# Designing a minibinder against NreC

The target is the HTH luxR-type domain of the oxygen regulatory protein NreC from Staphylococcus aureus.

Target sequence: TTDPFKILSKRELEILPLIAKGYGNKEIAEKLFVSVKTVEAHKTHIMTKLGLKSKPELVEYALKKK

Starting binder: PSAAERRRFTRESLARFIENGARGEDAEDVLAGGAYLFRPQGISPREAIEITREVMRERPGSPAIQRMARRIIRAVRAQQ

Here is the predicted structure of the unmutated complex.
Amino acid sequence: TTDPFKILSKRELEILPLIAKGYGNKEIAEKLFVSVKTVEAHKTHIMTKLGLKSKPELVEYALKKK
Amino acid sequence: PSAAERRRFTRESLARFIENGARGEDAEDVLAGGAYLFRPQGISPREAIEITREVMRERPGSPAIQRMARRIIRAVRAQQ
């Protein structure tokens, strides 16, 4: 299993637990002091780096790794 | 974490998913949250439905929350 600490950036690692807690894009953007578009880009980058093909897979990954 | 801690985490996370979905935000994430939230926490489908009903009872006057919670219950049942 791929180690997220070796692949994901610091910012990307901050986003995963927020997804697991049920925060949406707007709430994550507020917490990290970035735009919603930036949160969406981070999610896309996480998915690419981890080989996840959909947002449901991203949410499931975040819940398993929390 | 204990069973009680996993249940509390799940209820809090589910409430956020439902509220975001009721506002029309992040629909894919909300459905995934509802469909996948309970398995990693070791929560049975029956308990998942009970937790979702607790969230519904906290917001009895919000038709959008009621609709979203019912969609999640339907999705949980479809996994059985």

All structures and binding effects here are computed predictions, not experimental findings.

## Helix 2 and target residues 55–60

Step 1. In which direction does the binder change Arg39→Lys push binding?

Prediction: Neither way, so the start remains the working design. The salt bridge to target Glu60 disappears, suggesting that it is dispensable in this setting.

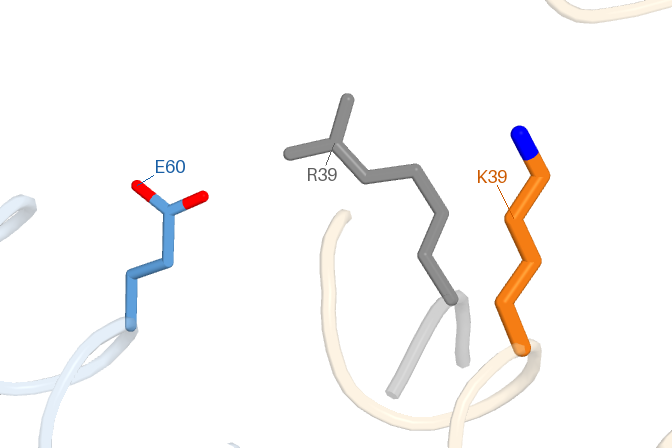
Arg39→Lys beside target Glu60, with the old side chain gray, the new one orange and target residues blue. Only one of the repeated predictions is pictured each time, with dashes for its possible hydrogen bonds; the text goes by what most predictions agree on, which may be fewer bonds.

Step 2. Would Gly33→Phe bind better or worse than the working design?

Prediction: Worse, so glycine stays. Glycine only grazes target Val59, whereas phenylalanine lies against target Lys55, Pro56 and Val59. However, binder Tyr36 loses its hold on target Pro56 and Glu60, so the added bulk may displace existing packing.

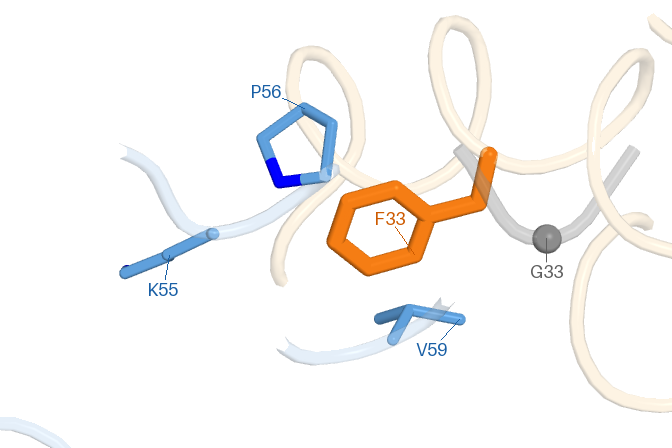
Gly33→Phe with target Lys55, Pro56 and Val59.

## Helix 1 and the target loop around Gly22

Step 3. Is Phe17→Thr going to weaken binding?

Prediction: Yes, greatly, and it is dropped. Phenylalanine rests on target Gly22; with threonine, the binder cannot be placed reliably. Glycine leaves its backbone exposed, and a broad ring probably covers it better than a small polar group.

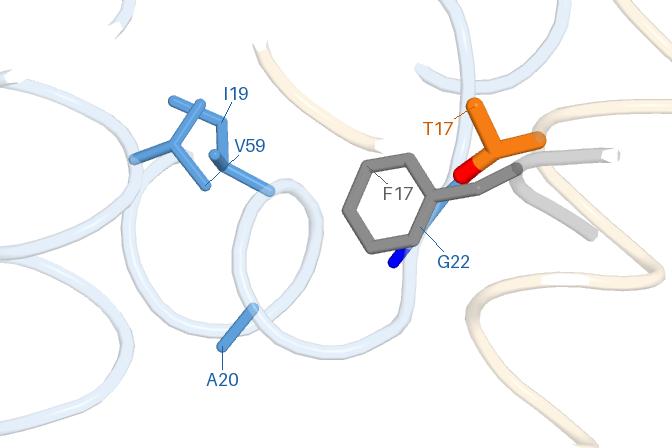
Phe17→Thr with target Ile19, Ala20, Gly22 and Val59.

Step 4. Would Arg16→Gln + Asn20→His + Asp26→Gln + Gln41→Asp be expected to raise or lower binding?

Prediction: Lower it sharply, so none is kept. The original residues hydrogen-bond to the target: Arg16 to Lys21 and Tyr23, Asn20 to Gly22 and Glu27, Asp26 to Asn25, and Gln41 to Lys66. The variant's placement is uncertain, and this step cannot separate the four effects.

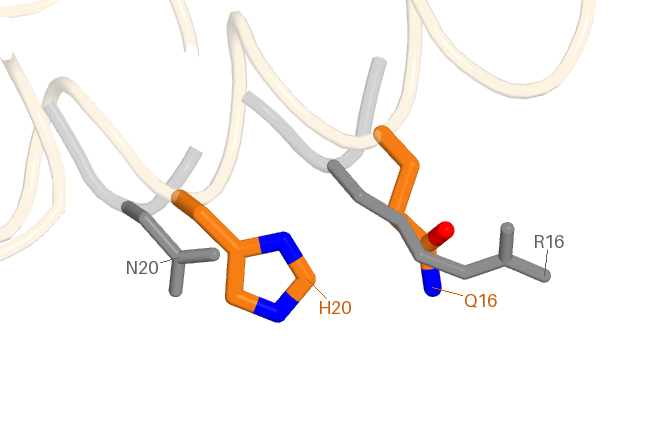
Arg16→Gln + Asn20→His, with the old binder laid onto the new pose and no target residue close enough to draw.

Step 5. What is the verdict on Asn20→His alone?

Prediction: Strongly detrimental, so asparagine stays. Its amide hydrogen-bonds to the target's Gly22 backbone and Glu27, a geometry the bulkier ring probably cannot match. No dependable pose emerges, and this change alone could account for step 4.

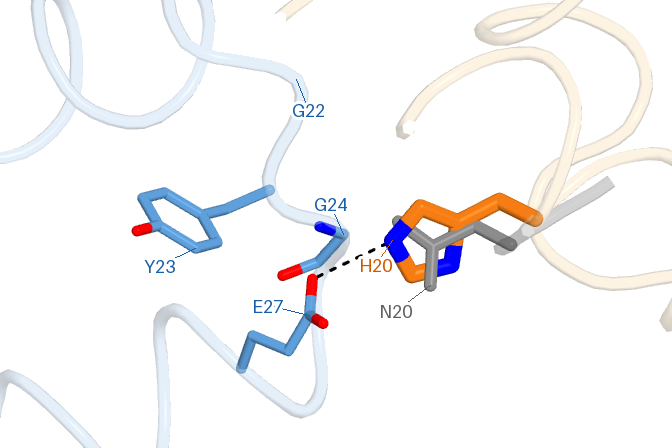
Asn20→His with target Gly22, Tyr23, Gly24 and Glu27.

Step 6. Which way does Phe17→Ile + Asn20→Tyr + Asp29→Leu + Tyr36→Gln move binding?

Prediction: Far downward, and the set is discarded. The new contacts are uncertain. Replacing binder Phe17 and Asn20, which both meet target Gly22, is a plausible cause given steps 3 and 5, but no change is isolated.

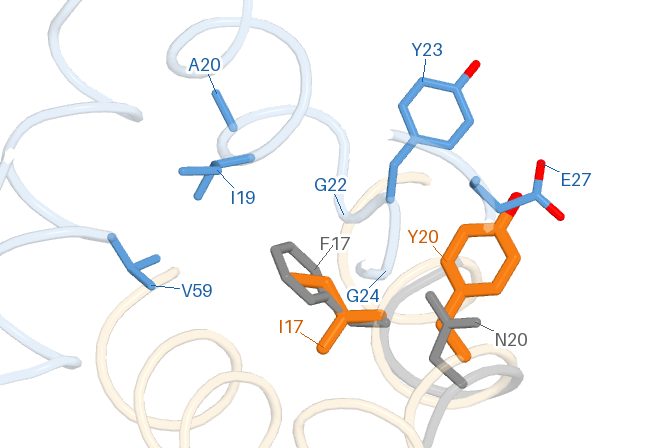
Asn20→Tyr + Phe17→Ile with target residues including Gly22, Tyr23 and Glu27.

Step 7. Does Glu12→Trp + Ser13→Gln + Asp26→Tyr + Tyr36→Asn bind better or worse?

Prediction: Much worse, so the working design stands. Binder Ser13 originally hydrogen-bonds to the target backbone at Ala20, Lys21 and Gly22, where glutamine may not fit. With four changes and no trustworthy pose, the cause remains open.

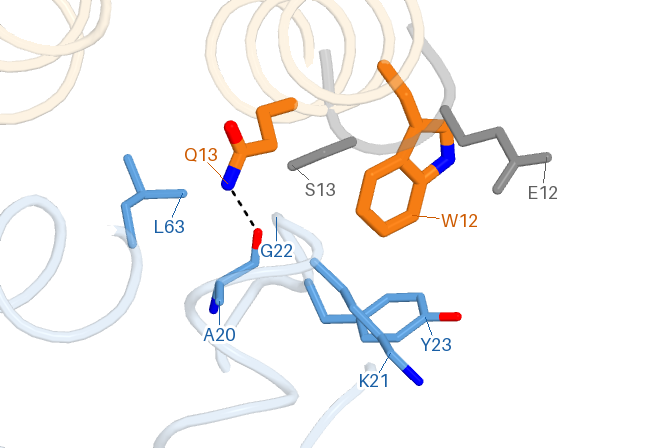
Ser13→Gln + Glu12→Trp with target Ala20, Lys21, Gly22, Tyr23 and Leu63.

## Outside the contact surface

Step 8. Will the Thr52→Val variant bind less well?

Prediction: Yes, far less well, so threonine stays. Neither residue at this helix 3 position steadily touches the target, yet binder Phe9 loses contact with target Ala20 and Lys21. The same losses accompany the neutral step 1, so the contacts do not explain this result.

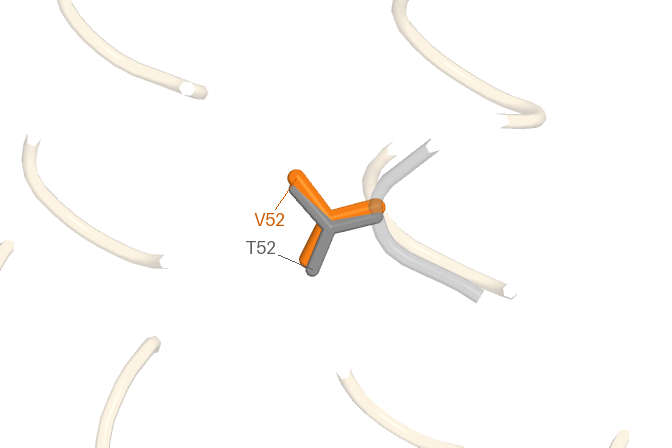
Thr52→Val, with no target residue close enough to draw.

Step 9. Should Ala35→Arg raise or lower binding?

Prediction: Raise it, most likely, and it joins the working design. Neither side chain has a lasting target contact, and some contacts elsewhere are lost, leaving the gain unexplained.

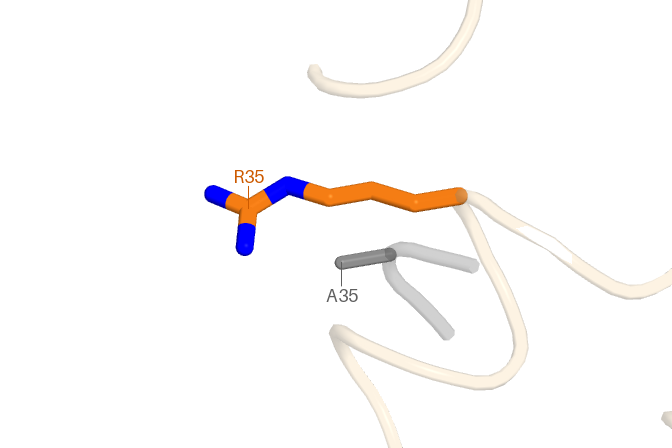
Ala35→Arg, with no target residue within drawing range.

## Along the target's C-terminal helix

Step 10. What is the verdict on Ala15→Glu + Asp29→Leu + Val30→Tyr + Pro40→Glu?

Prediction: Beneficial, and all four carry forward. Binder Leu29 sits against target Lys55 and Pro56, where aspartate met Val59. Binder Glu40 packs against target Leu63 and Lys64, which proline only brushed, although it approaches the like-charged target Glu60. Binder Tyr30 just reaches target Gly24, and position 15 still makes no steady contact. Better nonpolar packing may help, but no single change can be credited.

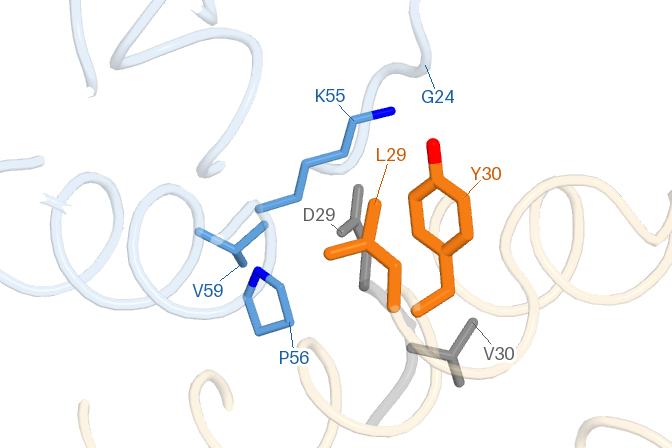
Asp29→Leu + Val30→Tyr with target Gly24, Lys55, Pro56 and Val59.

Step 11. In which direction does Arg39→Lys push binding in this working design?

Prediction: Downward, so arginine stays. It forms a salt bridge with target Glu60, which lysine scarcely reaches. The bridge may matter more than in step 1 because binder Glu40 now adds negative charge nearby. Binder Asp26 also loses its salt bridge to target Lys55.

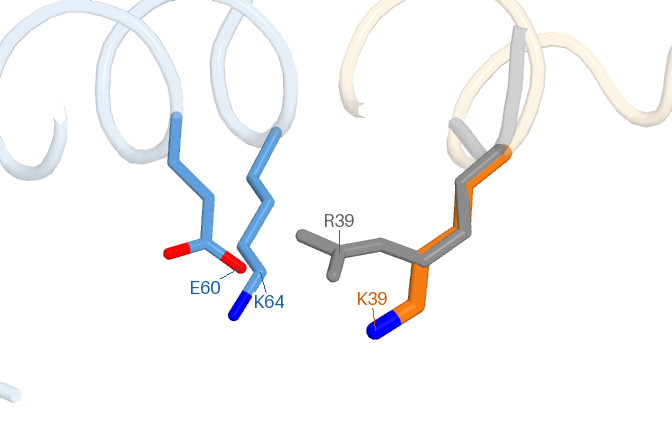
Arg39→Lys with target Glu60 and Lys64.

Step 12. Would Phe9→Tyr bind better or worse?

Prediction: About the same, and phenylalanine stays. It touches target Ala20, Lys21 and Lys66, while tyrosine keeps only Lys21. New packing elsewhere, including binder Tyr30 against target Gly24, may compensate.

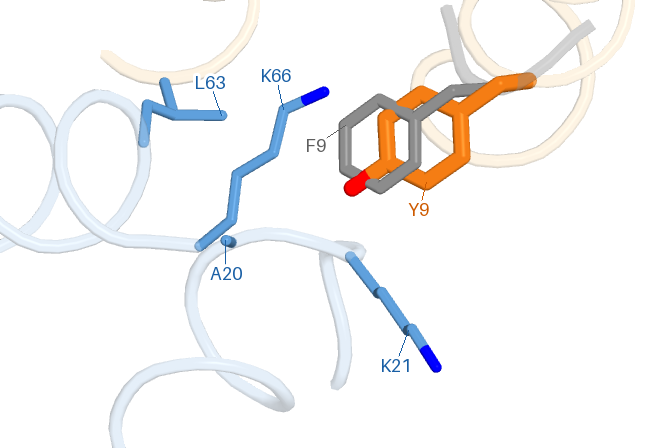
Phe9→Tyr with target Ala20, Lys21, Leu63 and Lys66.

Step 13. Is Tyr36→Ile going to weaken binding?

Prediction: No, binding improves slightly, and the change is adopted. Isoleucine retains tyrosine's contacts with target Pro56 and Glu60, while binder Ala32 regains contact with that proline. A compact nonpolar side chain may let helix 2 settle more snugly.

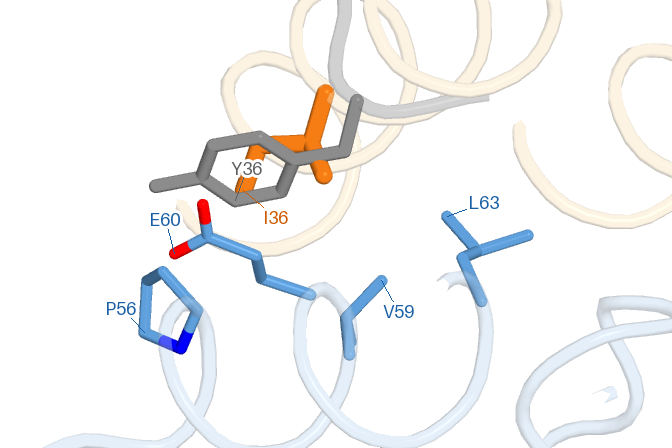
Tyr36→Ile with target Pro56, Val59, Glu60 and Leu63.

Step 14. Would Ile36→Glu be expected to raise or lower binding?

Prediction: Lower it greatly, so isoleucine stays. Glutamate touches target Glu60 and Leu63 but gives up Pro56. Repulsion from target Glu60, together with lost nonpolar packing, probably explains the drop.

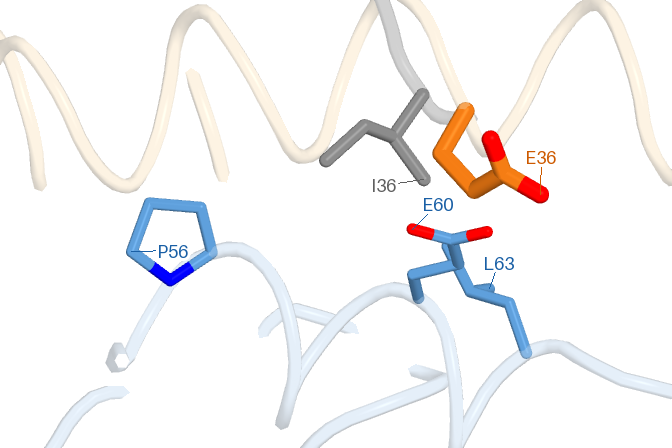
Ile36→Glu with target Pro56, Glu60 and Leu63.

## Around target Gly24, Leu63 and Gly22

Step 15. What is the verdict on Tyr30→Leu?

Prediction: Highly detrimental, so tyrosine stays. Its ring skims target Gly24, whereas leucine finds no steady partner, and the salt bridge from binder Asp26 to target Lys55 disappears. So light a touch hardly explains so large a loss; the ring may also support the binder's own shape.

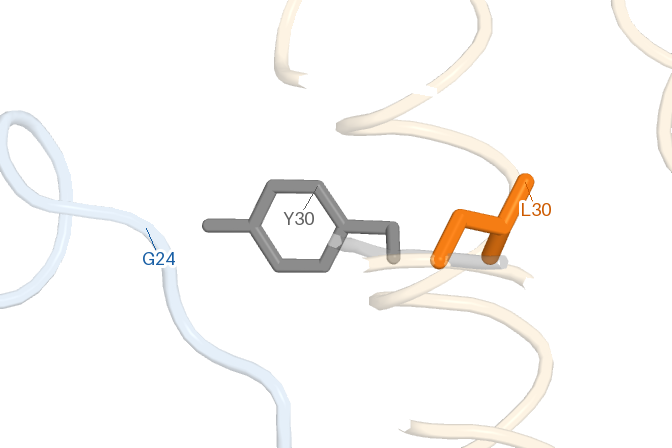
Tyr30→Leu with target Gly24.

Step 16. Which way does Glu40→Ala move binding?

Prediction: Slightly downward, so glutamate stays. Alanine removes the like charge near target Glu60, but loses target Lys64 and hardly reaches Leu63. The longer side chain's packing seems narrowly to outweigh the repulsion.

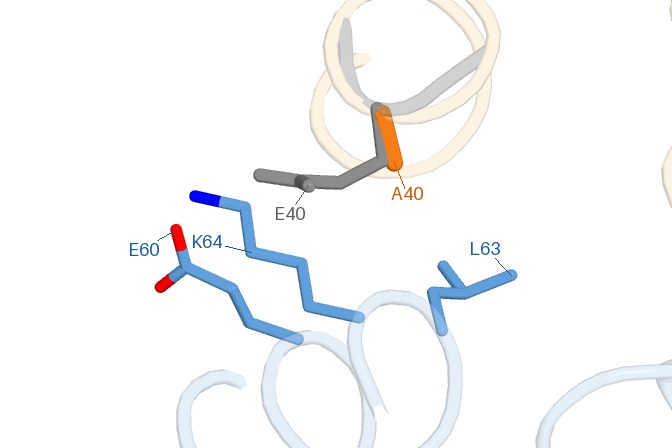
Glu40→Ala with target Glu60, Leu63 and Lys64.

Step 17. Does Phe17→Asn bind better or worse than the working design?

Prediction: Worse, and it is set aside. Asparagine makes only glancing contact with target Gly22, where phenylalanine packs. As in step 3, a small polar group appears to be a poor substitute for the ring.

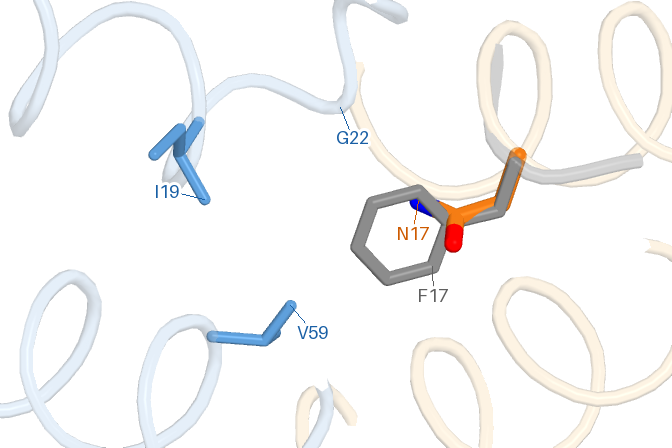
Phe17→Asn with target Ile19, Gly22 and Val59.

## The whole interface

The best design comes from step 13 and is predicted to bind far better than the start. It carries Ala15→Glu + Asp29→Leu + Val30→Tyr + Ala35→Arg + Tyr36→Ile + Pro40→Glu.

Final binder: PSAAERRRFTRESLERFIENGARGEDAELYLAGGRILFREQGISPREAIEITREVMRERPGSPAIQRMARRIIRAVRAQQ

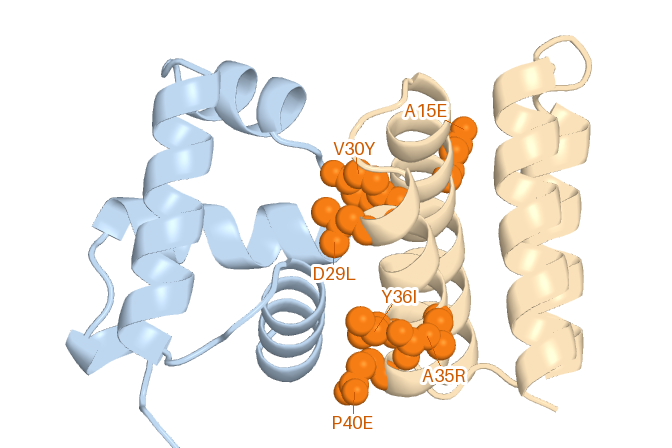
The final complex, with the target pale blue, the binder pale orange and side chains that differ from the start as orange spheres.

The predictions favor a binder that engages two target patches. Around target Gly22, they favor a broad ring at binder position 17 and asparagine's amide at 20, accompanied by backbone hydrogen bonds from binder Ser13 and Arg16. Position 9 accepts phenylalanine or tyrosine, and position 30 prefers tyrosine to leucine.

Along target Lys55 to Lys64, the favored design supplies nonpolar packing from binder Leu29, Ala32, Ile36 and Leu37, and a side chain at 40 long enough to reach target Leu63 and Lys64. Salt bridges complete the interface, pairing binder Arg39, Asp26 and Arg23 with target Glu60, Lys55 and Glu27, respectively.

The predictions disfavor bulk at binder position 33, negative charge at 36, small polar residues at 17 and a ring at 20. They also caution against treating noncontacting positions as free to vary, since Arg35 and Thr52 both matter without steadily touching the target.